# Design review: a minibinder against 5'-nucleotidase SurE

The target is 5'-nucleotidase SurE from an Oscillospiraceae bacterium.

Target sequence: MAMRILVTNDDGMHAPQLIPLIECCKKYGEVFCVVPKNEQSGKSHGIELHSAFEAKRFDLCPDVTAWYVDSTPADCVRFAILGLHEKFDLVISGINKGLNIGTDMIYSGTVGAACEANALGVNAMAISVSPDDYPNATAHLDKAFTFIFENVLFDKNPIYNVNLPASPKGILITRQGGPYYSDDFPHIGNNMYRPTGTCVYQSSDDISLDTDAVFSGYISITPITFDRTNYRVYDTLKSLNK

Starting binder sequence: MEFEEMSVKLRYHYSLLLYLLEDYEKALEDKRLGRWSRVSSKIRGMSEEELKEAIRKTKWKIEKVEDGELTAEDFQ

This is the structural model for those sequences.
């Protein structure tokens, strides 16, 4: 009768907001937790194809079955559904320390887990928060959940990417913005290069973009897909098939 | 004391200490390298000396939780 919710994340079994997220999710259903053993930042939709990995139950909080998996967030979802043969109505991946907006979505294991859930036939959301609000990340989560469920967003689209700014002043439905980091790889000797990035966000004056929405203080809810086809262009080119 | 032996409240505070330590150490390294740090604006704004002290204090608390000398009641 109640929803069965799988909770996973990118930051692993010791993420401070894992237990608070689970407590929020318990209001909506029975919670099952499968999370990486260690932080998996920047792993995208990565999965392990060859090597064995450890998976083990651990005691996280009352009335919640929890497993850690020594692999990626996507593999946590795959293990739960394909390995443990558990069935879920919703997968919640989060709460990620740091935003996953604009082009950063490509790199996100948080978003990758949500996409994997949908590839396996389950509705999902990825949830990320500004680093400036991470210690209080769940303070505004009920507002986002209420908006999503009351407007029946999962009847419209199976995956939502949710990003919470510090001190949100409202909620917007958004589309993916552009890059907002300037990246470099300076050489540091001995054939070693060090990734370096600086936030260079500038407003595009368009709060329908997730970047502008979040930097303007709005919770950003982006309907996304894992299907990478550009259908607008496909439709113009398919006539070449005769 | 292992994570699974901690109360739920202590697990939250312990996890928060681990989170802070990681960000303080990242910010200190970035500051020394002249790199913009992807941490909170508060932590990014800390001086090298403030970061060193925060790291020392946070490591001490982590050790004391692991030793069983700090409990959930010692945190707010």
């Amino acid at each position: 009768m109640a929803m069965r919710i799988l909770v996973t994340n990118d930051d692993g079994m010791h993420a401070p907001q894992l237990i608070p997220l689970i407590e929020c999710c318990k209001k909506y259903g029975e919670v099952f937790c499968v999370v990486p053993k260690n932080e998996q930042s920047g792993k995208s939709h990565g999965i392990e194809l060859h090597s064995a990995f450890e998976a083990k139950r651990f005691d996280l909080c009352p009335d919640v079955t929890a497993w850690y998996v020594d692999s990626t967030p996507a593999d946590c979802v795959r293990f739960a559904i394909l390995g443990l043969h558990e069935k879920f109505d919703l997968v919640i991946s989060g709460i990620n320390k740091g935003l996953n907006i604009g082009t950063d979505m490509i790199y996100s294991g948080t978003v990758g887990a949500a996409c994997e859930a949908n590839a396996l036939g389950v509705n999902a959301m990825a949830i990320s928060v500004s680093p400036d609000d991470y210690p209080n990340a769940t303070a505004h989560l009920d507002k986002a959940f209420t908006f999503i469920f009351e407007n029946v967003l999962f009847d419209k689209n199976p995956i939502y990417n949710v990003n919470l700014p510090a001190s949100p002043k409202g909620i917007l439905i958004t589309r993916q913005g552009g890059p907002y980091y300037s990246d470099d790889f300076p050489h540091i000797g001995n054939n070693m290069y060090r990734p370096t990035g600086t936030c260079v966000y500038q407003s595009s004056d368009d709060i329908s973009l997730d970047t502008d929405a979040v930097f303007s203080g709005y919770i950003s809810i982006t309907p996304i897909t894992f299907d990478r086809t550009n259908y607008r262009v496909y439709d113009t080119l398919k006539s070449l098939n005769k | 004391m292992e994570f699974e032996e901690m109360s739920v409240k202590l697990r939250y505070h312990y996890s928060l200490l681990l989170y802070l330590l990681e960000d303080y150490e990242k910010a200190l390294e970035d500051k020394r390298l002249g790199r913009w740090s992807r941490v909170s604006s508060k932590i990014r704004g800390m001086s090298e000396e403030e970061l060193k002290e925060a790291i020392r204090k946070t490591k001490w608390k982590i050790e004391k939780v692991e030793d069983g000398e700090l409990t959930a009641e010692d945190f707010q």

None of these binders has been made or tested; all structures and binding effects are computed predictions.

## The N-terminal loop and the start of helix 1

Round 1 makes Arg11Lys, which is predicted to stabilize the complex greatly. Both side chains reach from helix 1 to the target's Ile19 and Leu60 and hydrogen-bond to its backbone at Asp59 and Leu60. Lysine gives up arginine's salt bridge to Asp59, so the contacts do not explain the gain. This variant becomes the working design.

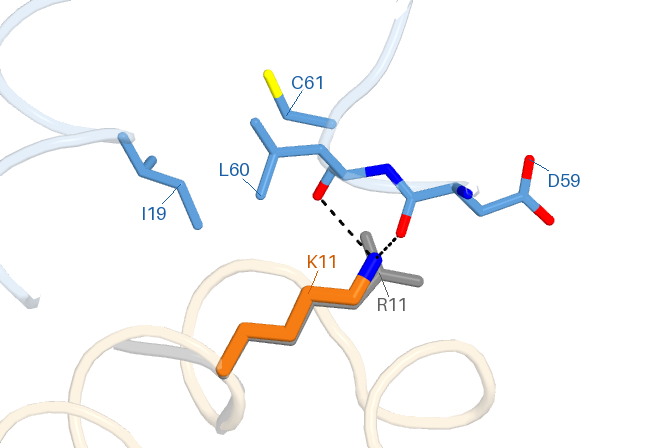
Arg11Lys, with the old side chain in gray, the new one in orange, and target residues Ile19, Asp59, Leu60 and Cys61 in blue. Only one of the repeated predictions is pictured each time, with dashes for its possible hydrogen bonds; the description keeps to bonds found in a majority of the models.

In round 2, per the model, Glu4Pro probably impairs recognition severely. The loop glutamate rests against target Phe58 and hydrogen-bonds to the backbone of target Asp59, whereas proline holds no lasting contact. Binder Phe3 picks up Phe58, apparently without making up the loss. Glu4 stays.

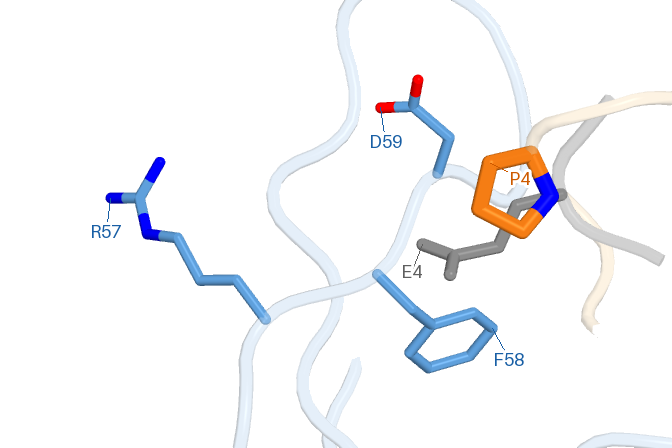
Glu4Pro beside target Arg57, Phe58 and Asp59.

In round 3, the Glu4Arg variant's engagement with the target likely fades sharply. Arginine removes a like-charge pairing with target Asp59 but only grazes that residue. Together with the proline result, this suggests that glutamate's packing and hydrogen bond outweigh the charge mismatch. The change is dropped.

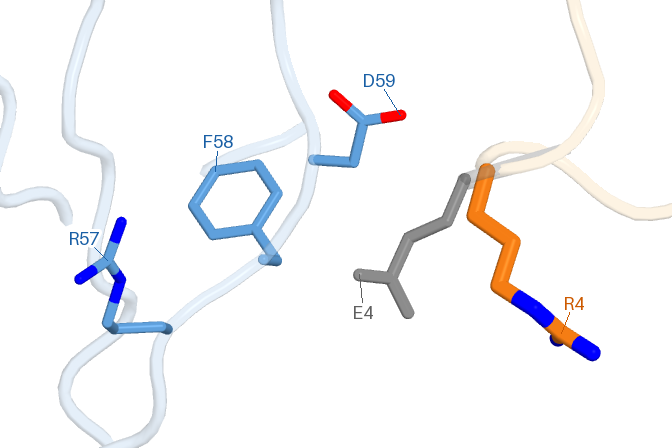
Glu4Arg beside target Arg57, Phe58 and Asp59.

## Helix 1 and the loop that follows it

In round 4, the Tyr19Leu variant is predicted to bind far less tightly than the working design. Leucine meets the same target residues as tyrosine: Pro16, Lys97 and Tyr134. The contacts leave the drop unexplained, though a wholly nonpolar side chain may be a poor neighbour for the charged Lys97. Tyr19 is retained.

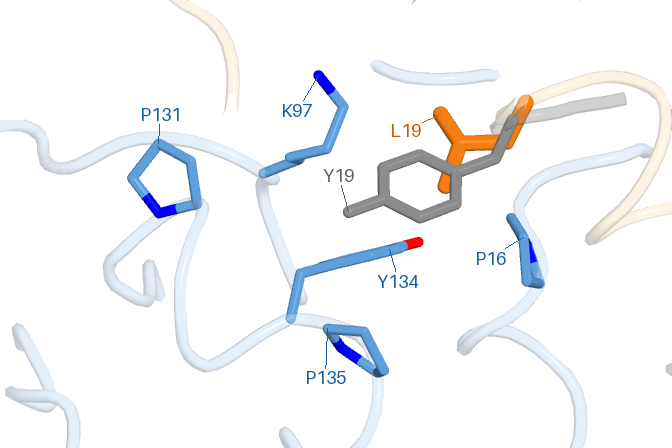
Tyr19Leu with target Pro16, Lys97 and Tyr134.

Round 5 pairs Leu16Tyr with Ser40Phe, which seems to hurt predicted binding badly. In the working design, Leu16 in helix 1 touches target Pro16, and Ser40 in the loop touches target Pro131. The variant cannot be placed reliably on the target, so its contacts are unknown. Either ring might crowd the interface, but neither can be blamed alone. Both are discarded.

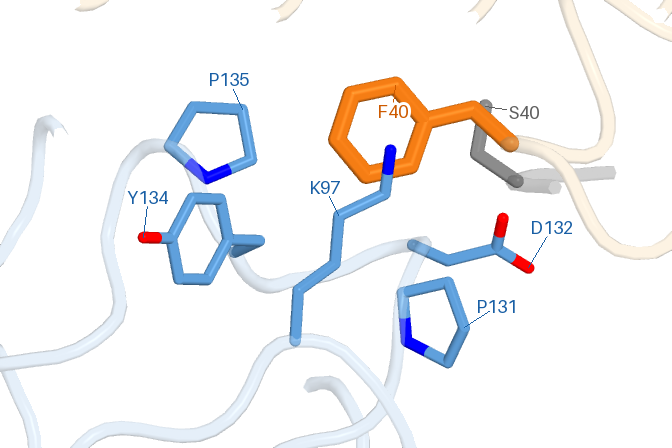
Ser40Phe with target Pro131, Asp132 and Tyr134.

Round 6 makes Arg35Glu, and the computed outcome is a complex of about the same stability. This loop position keeps touching target Thr196 but loses both its packing and its like-charge pairing with target Arg194, which now forms a salt bridge with binder Asp30. The gains and losses may cancel, and Arg35 stays.

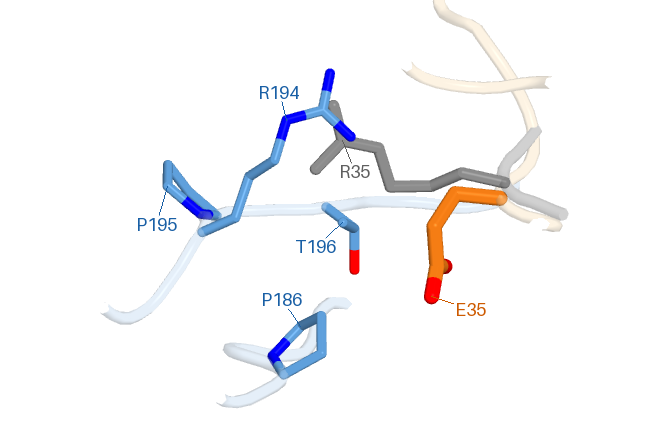
Arg35Glu near target Arg194, Pro195 and Thr196.

In round 7, the model indicates that Leu18Phe probably weakens recognition greatly. Leucine in helix 1 lies against target His14, while phenylalanine finds no stable partner, and binder Glu4 also loses target Phe58. The rigid ring may fit poorly where the smaller leucine sits. Leu18 is kept.

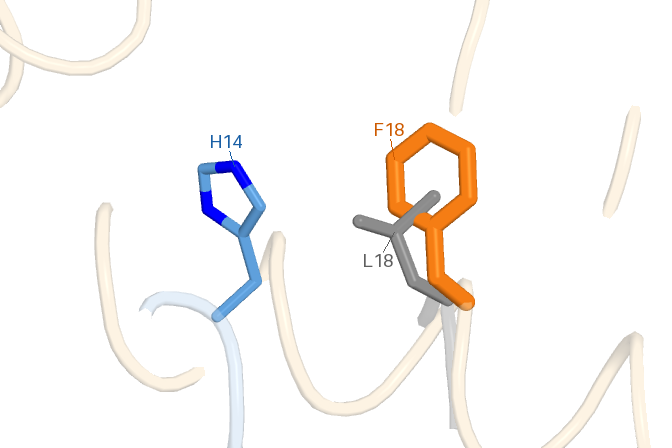
Leu18Phe beside target His14.

Round 8 combines Leu16Met and Tyr19Ser, and modelled engagement likely intensifies. The flexible methionine keeps target Pro16 and also reaches target Pro135. Serine stays against Pro16, gives up target Tyr134, and hydrogen-bonds to target Lys97 where tyrosine only leaned on it. Either the added packing or the polar bond could help, but their effects are not separated. Both changes enter the working design.

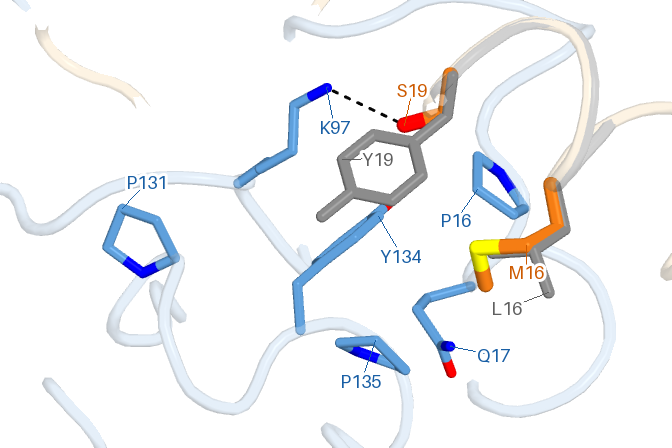
Tyr19Ser and Leu16Met with target Pro16, Lys97, Tyr134 and Pro135.

In round 9, the Ser15Arg variant is expected to bind much less tightly than the working design. Serine in helix 1 touches target Pro16 and hydrogen-bonds to the backbone of target His14. Arginine bonds instead to the target's Met13 backbone and spreads over its His14, Ala15 and Pro16. Binder Phe3 and Glu4 both lose packing, suggesting that the bulk displaces the N-terminal loop. The change is dropped.

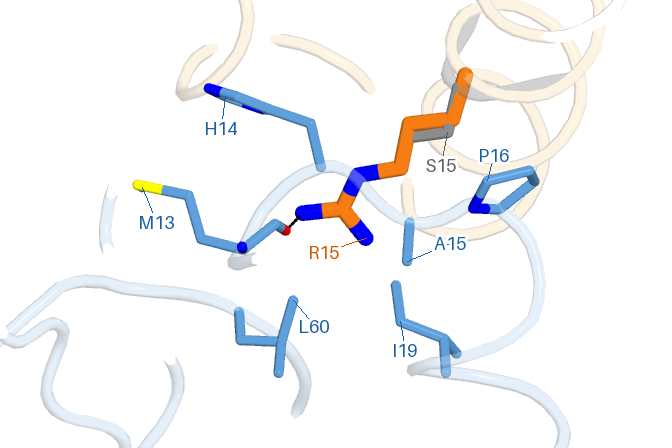
Ser15Arg with target Met13, His14, Ala15 and Pro16.

Round 10 tries Ser19Trp, which seems to hurt predicted binding. Tryptophan covers target Pro16, Lys97, Tyr134 and Pro135 but lacks serine's hydrogen bond to Lys97. Broader packing apparently does not replace that polar contact, and Ser19 stays.

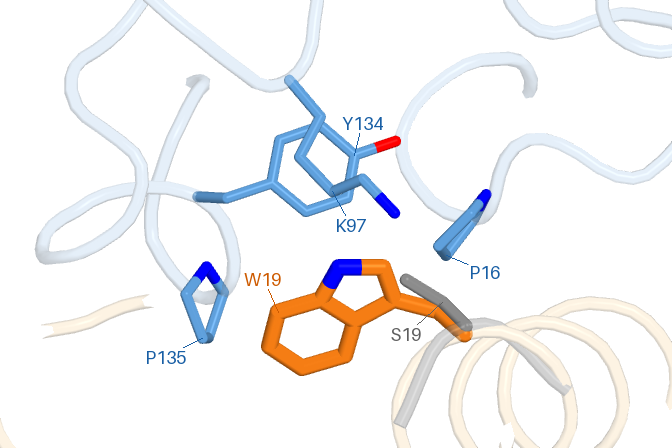
Ser19Trp with target Pro16, Lys97, Tyr134 and Pro135.

Round 11 makes Met16Ile and Arg38Thr, and the predicted outcome is a less stable complex. The shorter, branched isoleucine keeps target Pro16 but misses target Pro135. In the loop, threonine keeps target Tyr181 but loses arginine's salt bridge to target Asp183. Either loss could be responsible, and neither change is kept.

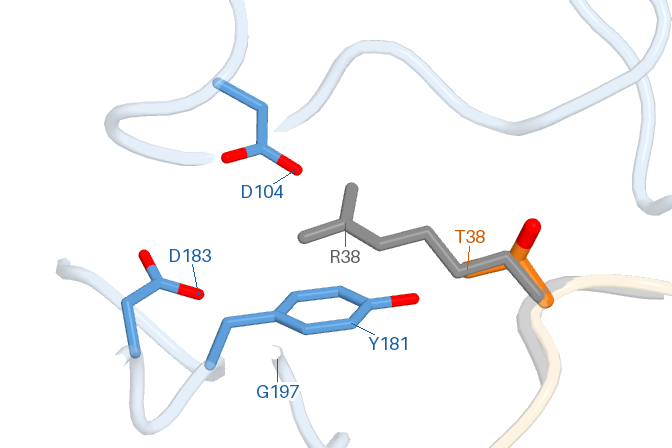
Arg38Thr with target Asp104, Tyr181, Asp183 and Gly197.

In round 12, per the model, Ser15Gly probably enhances recognition. Glycine gives up the hydrogen bond to the target's His14 backbone and only brushes His14 and Pro16, while binder Glu22 gains a salt bridge to target Lys97. Removing the side chain may let helix 1 settle more comfortably on this surface. Gly15 joins the working design.

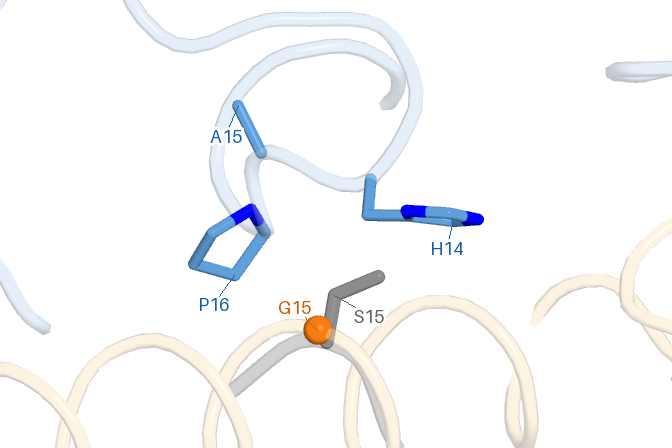
Ser15Gly beside target His14, Ala15 and Pro16.

Round 13 pairs Lys26Arg with Ser41Thr, and modelled engagement likely remains steady. Position 26 in helix 1 has no persistent target contact with either side chain. In helix 2, threonine keeps a hydroxyl and reproduces serine's hydrogen bonds to target Asp132. The working design is unchanged.

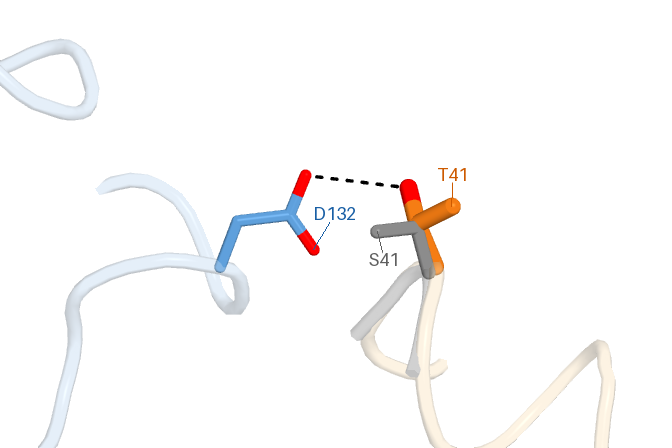
Ser41Thr beside target Asp132.

In round 14, the Gly15Met variant is predicted to bind less tightly than the working design. Methionine presses against target His14, Ala15, Pro16 and Ile19, but binder Lys11 loses Ile19 and its hydrogen bond to the target's Leu60 backbone. As with arginine, a long side chain here seems to gain contacts at its neighbours' expense. Gly15 stays.

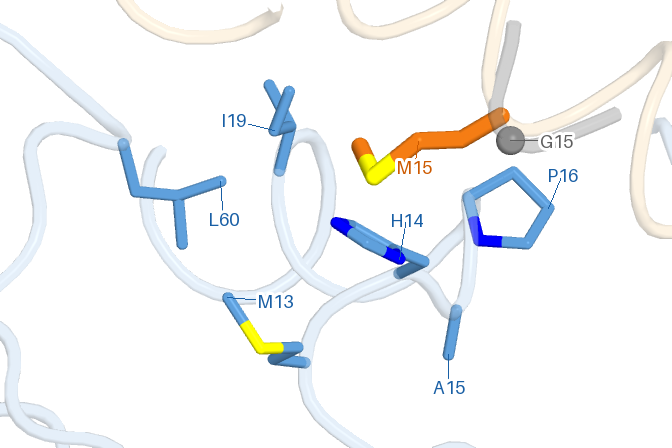
Gly15Met with target His14, Ala15, Pro16, Ile19 and Leu60.

Round 15 tries Glu22Lys, which seems not to matter for predicted binding. This helix 1 position lies near opposite target charges: glutamate pairs with Lys97 while sitting close to Glu39, and lysine pairs with Glu39 instead. One salt bridge appears to substitute for the other. Glu22 is retained.

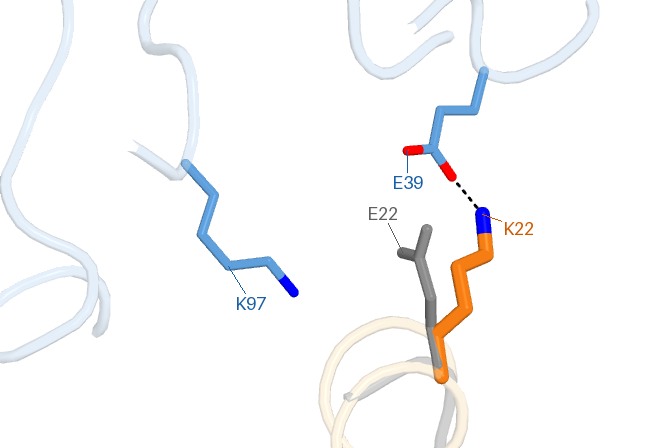
Glu22Lys with target Glu39 and Lys97.

## Helix 3 and the C-terminal tail

Round 16 makes Thr71Gly, which leaves the computed stability of the complex essentially unchanged. Neither residue at this loop position holds a contact with the target, which plausibly accounts for the result. Thr71 stays.

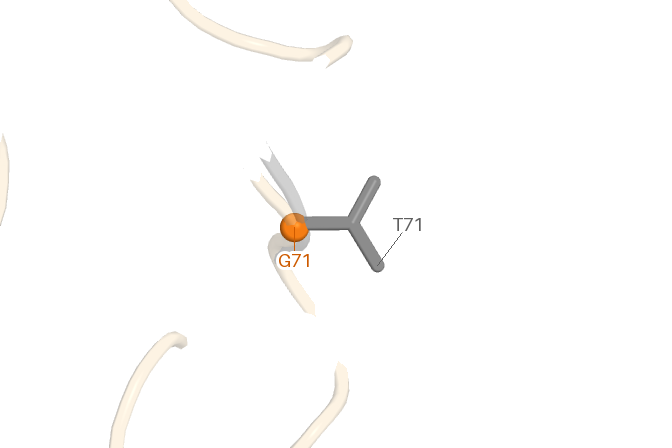
Thr71Gly, with no target residue near enough to draw.

In round 17, the model suggests that Lys61Leu and Gln76Glu together probably leave recognition intact. Position 61 in helix 3 and position 76 at the chain's end make no sustained target contact before or after, so the shift in charge has no obvious partner to act on. Neither change is carried forward.

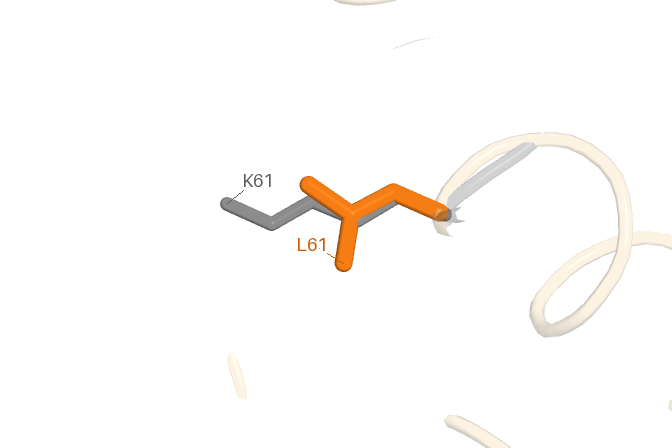
Lys61Leu, with no target residue near enough to draw.

## The loop leading into helix 2

In round 18, the Ser40Ala variant's predicted engagement likely holds steady. Alanine sits against target Pro131 just as serine does, suggesting that the hydroxyl contributes little. Ser40 stays.

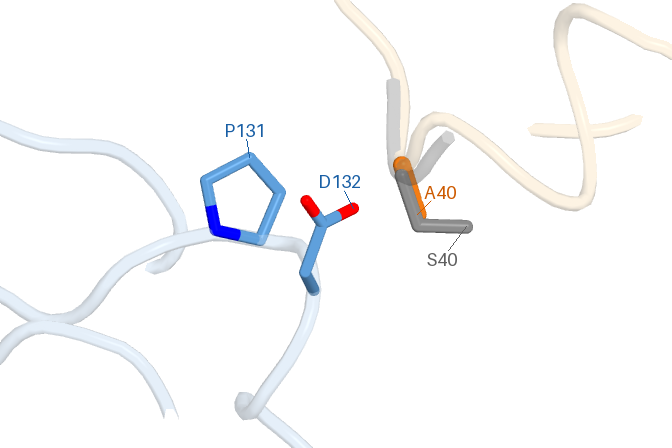
Ser40Ala beside target Pro131 and Asp132.

## The whole interface

The best design overall is the one from round 12, carrying Arg11Lys, Ser15Gly, Leu16Met and Tyr19Ser. It is predicted to bind far better than the starting binder, and its interface is modelled with confidence.

Final binder sequence: MEFEEMSVKLKYHYGMLLSLLEDYEKALEDKRLGRWSRVSSKIRGMSEEELKEAIRKTKWKIEKVEDGELTAEDFQ

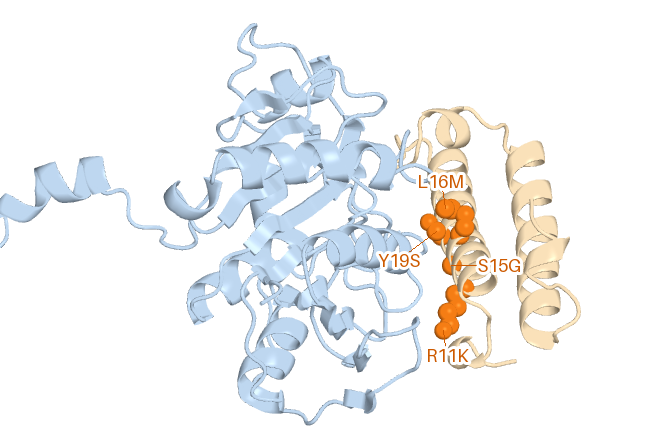
The final complex, with the target in pale blue, the binder in pale orange, and side chains that differ from the start as orange spheres.

The predictions favor a helix lying across the target's His14, Pro16 and Ile19, held at its N-terminal end by hydrogen bonds to the target backbone at Asp59 and Leu60. On the binder, they prefer glutamate at 4, lysine over arginine at 11, glycine at 15 and leucine over phenylalanine at 18. Flexible methionine at 16 and small, polar serine at 19 are favored as a pair, reaching target Pro135 and Lys97 respectively.

Further along, binder Asp23 pairs with target Lys97, binder Trp36 and Arg38 rest on target Tyr181, and a hydroxyl side chain at binder position 41 bonds to target Asp132, though no round isolates how much these contacts contribute. Binder positions 22 and 35 tolerate charge reversal, position 40 accepts serine or alanine, and the changes tried in helix 3 and the tail make little difference.

The predictions argue against proline or arginine at binder position 4, long side chains at 15, leucine or tryptophan at 19, aromatic rings at 16 and 40 together, and isoleucine at 16 combined with threonine at 38. Around target Pro16, they favor side chains that fit and preserve neighbouring contacts over ones that simply cover more surface.